Designing a minibinder against a Larkinella nucleotidyltransferase domain-containing protein

The target is a nucleotidyltransferase domain-containing protein from Larkinella, possibly a single domain of it.

Target sequence: METYPITADRLGHIPDHIQSLLGTLKARLESWYENRLDRIILYGSYARGDYHEDSDIDLLIILKDRKIAKLKEINALVSLKYDLMIANNILLSIKAITESDYVNKTNAIYYFIKREGIVL

Starting binder: DDEDELEFEVEKFFKYGLKGSNKEAIEILEAIAKKHGKSDEEIAKVIEAFKKSKKARKIVKKKKKKKQ

Structure prediction before any mutation:
């Protein structure tokens, strides 16, 4: 049984306009990456609930590719998020990682993502 | 690995913004990308993305100041 995205139950602490922004971004990522996209994980202060006015929204996308070129994905993600950041007056920090690397990563940031992250 | 190191070095400029001039930041990004074997075309694209990211950060901060 594959895991399903965790939805509204864990997002209840997040303001409605941020939830709407995340939905729009999810749709864009799904359209751009199509079947390459495994899942999108919200982490950091928005996932924990301790965000403040100046907090970035932190997202990790997991791609099914065996290998990715990080600069290529950084460039694509900037293009996908730019107008959303302006329209919603908030910064988005989006990282891409392969499914294999995500499983194998053990450093501090990935430790917290695995514990606190919310699958969108 | 090499792509993770590249990502770390590049994202430092995207998230935190270097205090120096755009020229200085661009030179550092070029050096980082060349160190990791990236082509001139790839370098140009990341510089464009950096400029766009910095512009967005400035606009967002300006809008928040007006709101206060």
């Amino acid at each position: 049984m594959e895991t399903y995205p965790i939805t509204a139950d864990r997002l209840g602490h997040i303001p409605d306009h941020i939830q709407s922004l995340l939905g729009t971004l999810k749709a864009r990522l799904e359209s751009w990456y199509e079947n390459r996209l495994d899942r999108i994980i919200l982490y950091g202060s928005y996932a924990r609930g301790d965000y403040h006015e100046d907090s970035d929204i932190d997202l990790l996308i997991i791609l099914k590719d065996r290998k990715i070129a990080k600069l290529k994905e950084i460039n694509a993600l900037v293009s996908l998020k730019y107008d959303l950041m302006i329209a919603n007056n908030i910064l988005l920090s989006i990282k891409a990682i392969t499914e294999s690397d995500y499983v194998n990563k053990t450093n501090a940031i990935y430790y917290f993502i695995k514990r606190e992250g919310i699958v969108l | 690995d090499d792509e993770d190191e590249l990502e770390f070095e590049v994202e430092k400029f995207f998230k935190y913004g270097l205090k120096g001039s755009n020229k200085e930041a661009i030179e550092i990004l070029e050096a980082i990308a060349k160190k990791h074997g990236k082509s001139d075309e790839e370098i140009a694209k990341v510089i464009e993305a950096f400029k766009k990211s910095k512009k967005a950060r400035k606009i967002v901060k300006k809008k928040k100041k007006k709101k206060q």

All the structures and effects described here come from calculation, and none has been measured in an experiment.

1. We begin with E7K+Q68K, which is predicted to destabilize the complex severely. In the starting binder, E7 on the first helix forms a salt bridge with the target's K70, and Q68 at the tail end hydrogen bonds to the target's E53. The variant cannot be placed reliably on the target, so we have no new contacts to inspect. Putting a lysine opposite K70 plausibly turns attraction into repulsion, but with both edits made together we cannot assign the blame. The starting design remains the current lead.

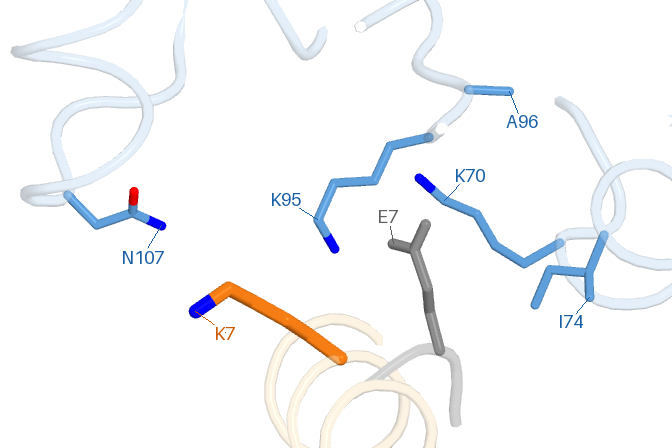
E7K is shown with the variant laid onto the starting design's pose, near target residues K70, I74 and K95, with the old side chain in gray, the new one in orange and the target's residues in blue. In every panel, a dashed line is a polar contact in that particular model; the text counts only contacts that most of the models share.

2. S53Y+R57Y, on the binder's third helix, is favored by the calculation. The small S53 only grazes the target's V78, whereas a tyrosine reaches across V78, K81 and M85. At position 57, tyrosine lies against the target's L91, as arginine did. Nearby, the binder's K55 now meets target Y82 and its A56 meets target I86, although its F14 loses touch with target I74. Covering more nonpolar surface with aromatic rings is a likely explanation, but neither edit is tested alone. We carry both forward in the current lead.

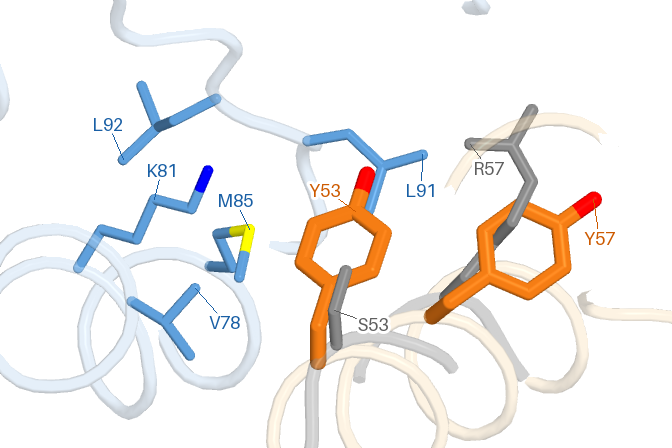
S53Y+R57Y is shown with target residues V78, K81, M85 and L91.

3. With A49S, the binder is predicted to bind more tightly. Alanine at this third-helix position rests against N75 and V78 on a target helix. Serine keeps that fit and adds a hydrogen bond to N75, so the gain probably comes from supplying a polar partner with very little extra bulk. It comes even though binder K52 slips off target V78 and binder K64 loses its salt bridge to target D54. S49 joins the current lead.

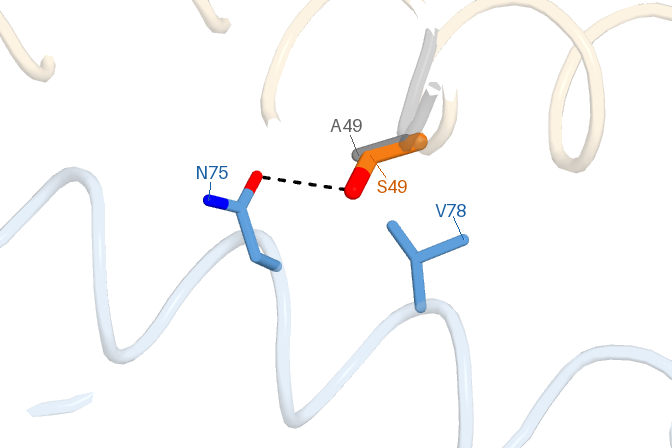
A49S is shown beside the target's N75 and V78.

4. Back on the first helix, E7M is predicted to weaken binding. In the current lead, this glutamate makes salt bridges to the target's K70 and K95. Methionine still lies along K70 but has no charge to pair with either lysine, and a renewed contact between binder K52 and target V78 does not make up the difference. Here position 7 changes alone, and the result suggests that its negative charge matters, which also fits the first variant. We keep E7.

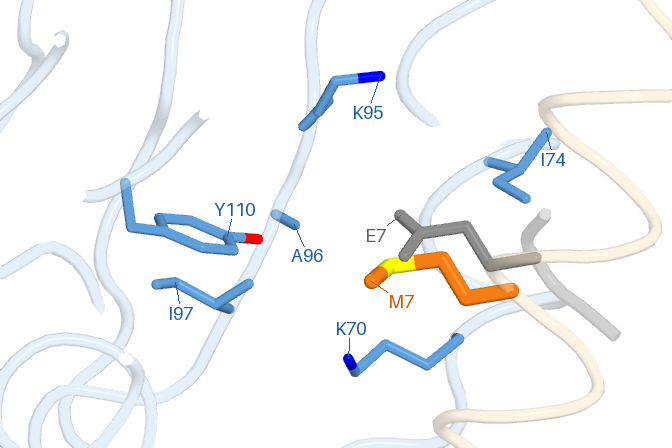
E7M is shown among target residues K70, I74 and K95.

5. K64R leaves the predicted stability about where it was. In the binder's tail, K64 hydrogen bonds to the backbone of target E53 and leans on target N89. Arginine turns instead to the target's D54, with a salt bridge and a backbone hydrogen bond, while binder A56 loses contact with target Y82. One set of contacts seems to have been traded for another of similar worth, and the current lead keeps its lysine.

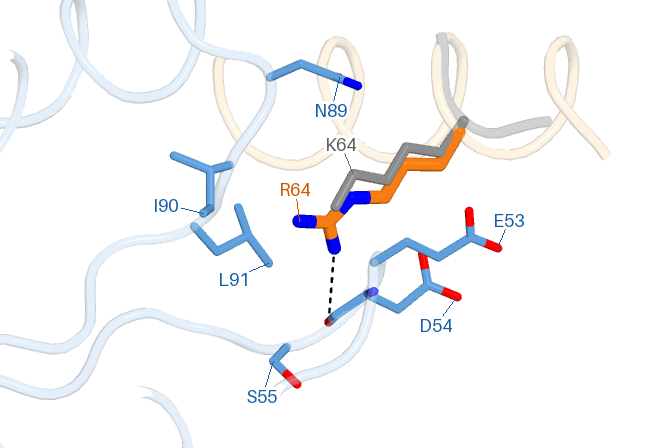
K64R is shown with the target's E53, D54 and N89.

6. A56F makes the binder far less likely to bind, by the model. The alanine sits on the third helix against the target's Y82 and I86. Phenylalanine leaves Y82 and touches target M85, I86, I90 and L91, which may sound like an improvement. But other contacts give way: binder S49 no longer lies snugly against target N75, binder I59 comes off target I86, and binder E7 loses its bridge to target K95. The ring is probably too large for this spot and shifts the binder's seating. A56 stays.

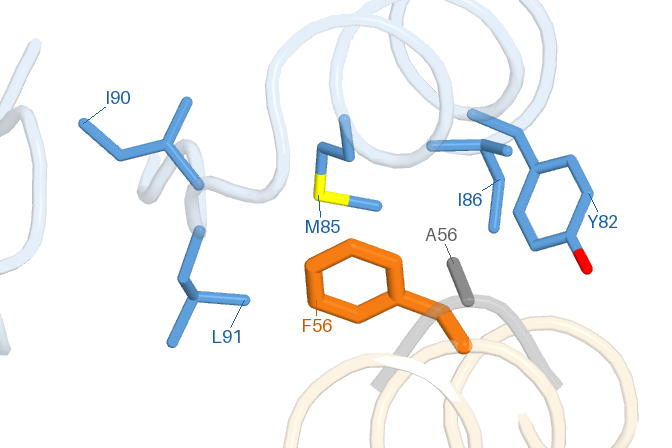
A56F is shown amid target residues Y82, M85, I86, I90 and L91.

7. The calculation favors E11L. This first-helix glutamate forms a salt bridge with K95, on a target strand. Leucine gives that up and settles against both K95 and the target's I74, and the binder's E7 loses its bridge to K95 as well. Remember that a lysine carries a long hydrocarbon stem below its charge. That stem and I74 can offer a greasy patch, and covering it appears to be worth more than the charge pairs. L11 becomes part of the current lead.

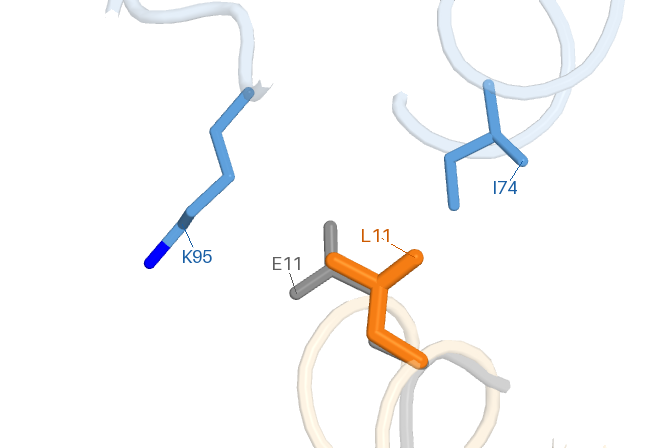
E11L is shown next to the target's I74 and K95.

8. E41K makes no appreciable difference to predicted binding. Position 41 is on the binder's third helix, and neither glutamate nor lysine makes a lasting contact with the target from there. That distance from the interface presumably explains why even a charge reversal is tolerated. The current lead is unchanged.

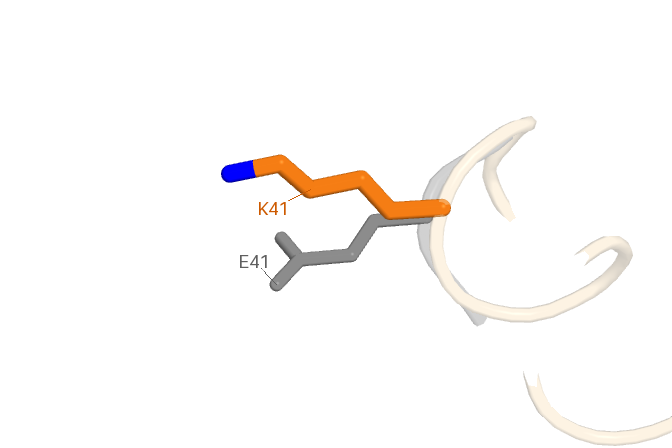
E41K is shown with no target residue near enough to be drawn.

9. For I59T, the model predicts much the same binding. Isoleucine near the end of the third helix touches the target's I86, and threonine does too. Both side chains branch close to the backbone, and the smaller, more polar one apparently supplies all this contact needs. With nothing gained, we retain I59.

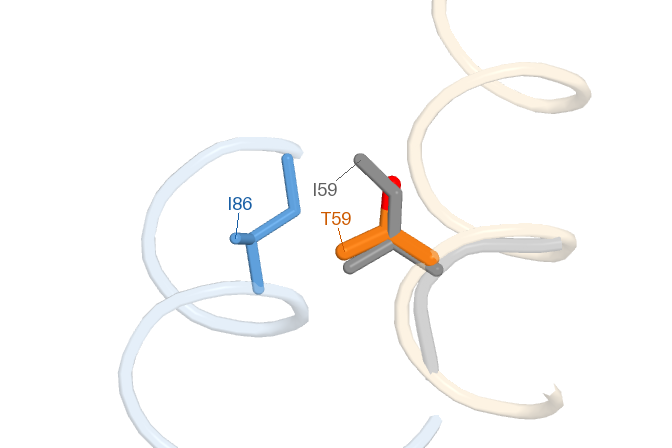
I59T is shown beside the target's I86.

10. K52I is neither favored nor disfavored by the calculation. The lysine on the third helix lies against the target's V78 and Y82, and isoleucine meets the same residues. The lysine's stem probably provides the nonpolar contact already, leaving little for a greasier residue to add. K52 remains in the current lead.

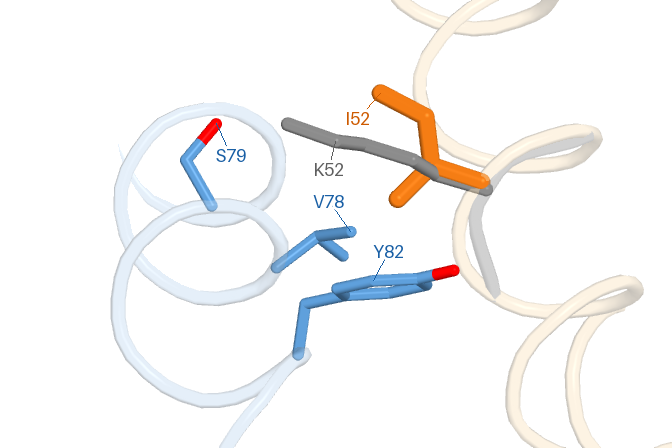
K52I is shown with target residues V78 and Y82.

11. Predicted binding holds steady with K61Y. The binder's K61, at the end of the third helix, only brushes the target's D54 and L91, and tyrosine finds no stable contact at all. An aromatic ring seems to offer little where it has no surface to rest on, and the edit is not carried forward.

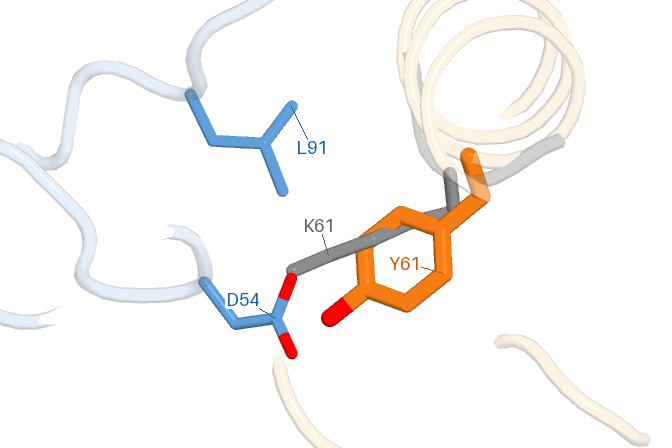
K61Y is shown near the target's D54 and L91.

12. F14L is predicted to destabilize the complex. In the current lead, the phenylalanine on the first helix rests on the target's I74, while the shorter leucine scarcely reaches it. Both side chains are hydrophobic, so the loss is likely a matter of size and shape. We keep F14.

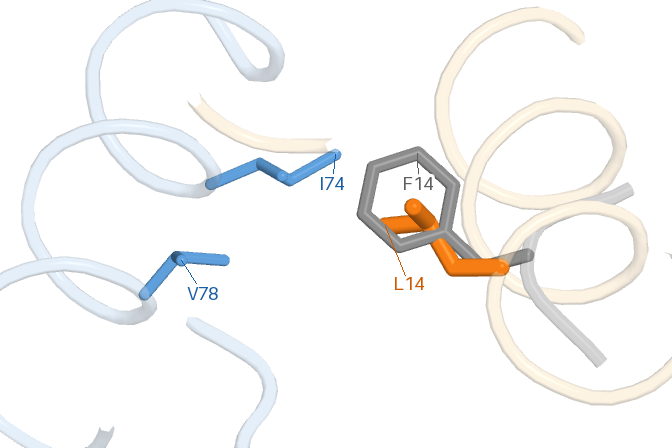
F14L is shown with target residues I74 and V78.

13. With L11V, the binder is predicted to bind more weakly. Leucine covers the target's I74 and K95, but valine makes only glancing contact with I74 and none with K95. The binder's F14 also comes away from I74, and the return of the salt bridge from binder E7 to target K95 does not compensate. Taken with E11L, this suggests that position 11 needs a nonpolar side chain long enough to reach the patch. L11 stays.

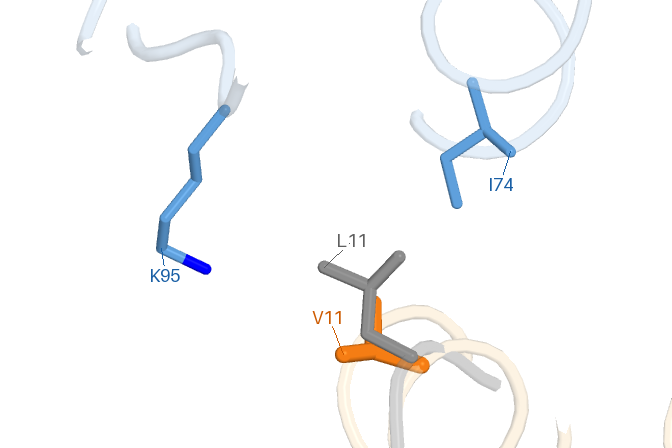
L11V is shown next to the target's I74 and K95.

14. K52A has essentially no effect on predicted stability. Where the binder's lysine touches the target's V78 and Y82, alanine keeps only Y82. Lysine, isoleucine and alanine all fare alike here, so we can infer that neither charge nor length matters much at this position. The current lead stands.

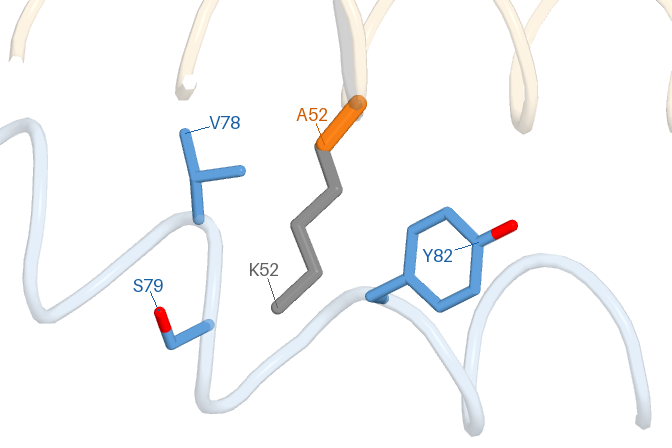
K52A is shown with target residues V78 and Y82.

15. S49E is strongly disfavored by the calculation. Glutamate still lies against the target's N75 and V78, but it gives up serine's hydrogen bond to N75 and forms one with target S79. That swap alone hardly explains so large a drop, since alanine also lacks the bond to N75. More likely, a longer, charged side chain is costly to bury in this close fit without a positive partner. We retain S49.

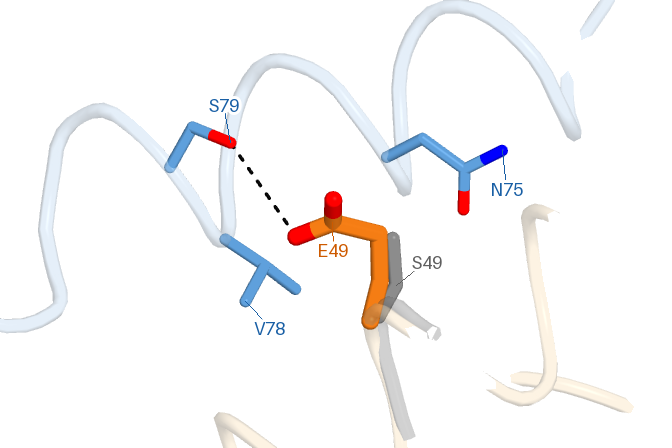
S49E is shown among the target's N75, V78 and S79.

16. K55R is predicted to bind about as tightly as the current lead. The lysine on the third helix leans on the target's Y82, and arginine preserves that contact while adding a hydrogen bond to it. The contacts do not tell us why the extra bond brings no benefit, though it may simply replace one with water. K55 stays.

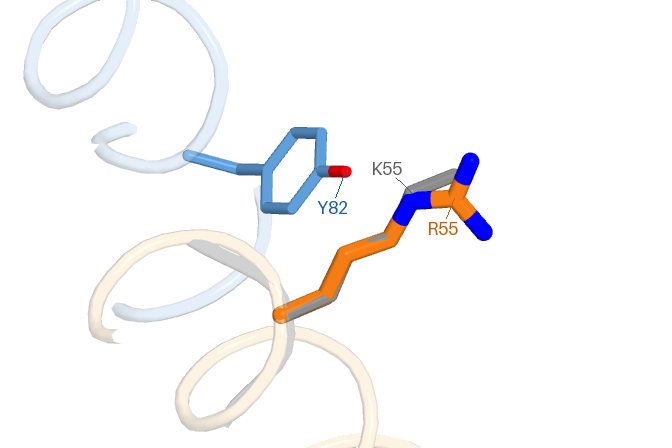
K55R is shown beside the target's Y82.

The best design overall is the one from variant 7, which carries E11L+A49S+S53Y+R57Y. It is predicted to bind far more tightly than the starting design, and its interface is modelled with confidence.

Final binder: DDEDELEFEVLKFFKYGLKGSNKEAIEILEAIAKKHGKSDEEIAKVIESFKKYKKAYKIVKKKKKKKQ

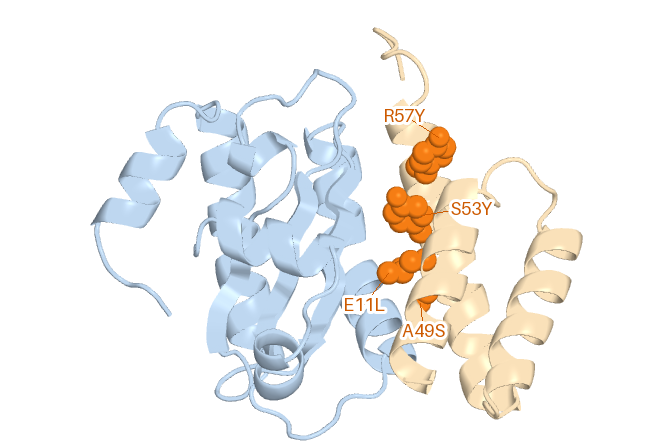
The whole final complex is shown with the target in pale blue, the binder in pale orange and the side chains that differ from the start as orange spheres.

So what does this target want? The predictions favor a binder that covers the largely nonpolar stretch from the target's L71 and I74 through V78, Y82, M85 and I86 to L91. On the binder's first helix, L6 and V10 meet target L71, while leucine at 11 and phenylalanine at 14 supply the reach to target I74. An acidic residue is favored at binder position 7, opposite target K70, whereas position 11 does better with leucine than with a salt bridge to target K95.

On the binder's third helix, the predictions favor a small hydrogen-bonding residue at 49, facing target N75, and a small residue at 56, against target Y82 and I86. Tyrosines at 53 and 57 are favored as a pair, covering target K81, M85 and L91, with binder V60 extending the contact to target N89 and I90. Binder positions 41, 52, 55, 59, 61 and 64 tolerate the substitutions tried but gain nothing from them. By these calculations, the things to avoid are removing the negative charge at 7, shortening the side chains at 11 or 14, putting a long acidic residue at 49, and forcing a bulky ring into 56.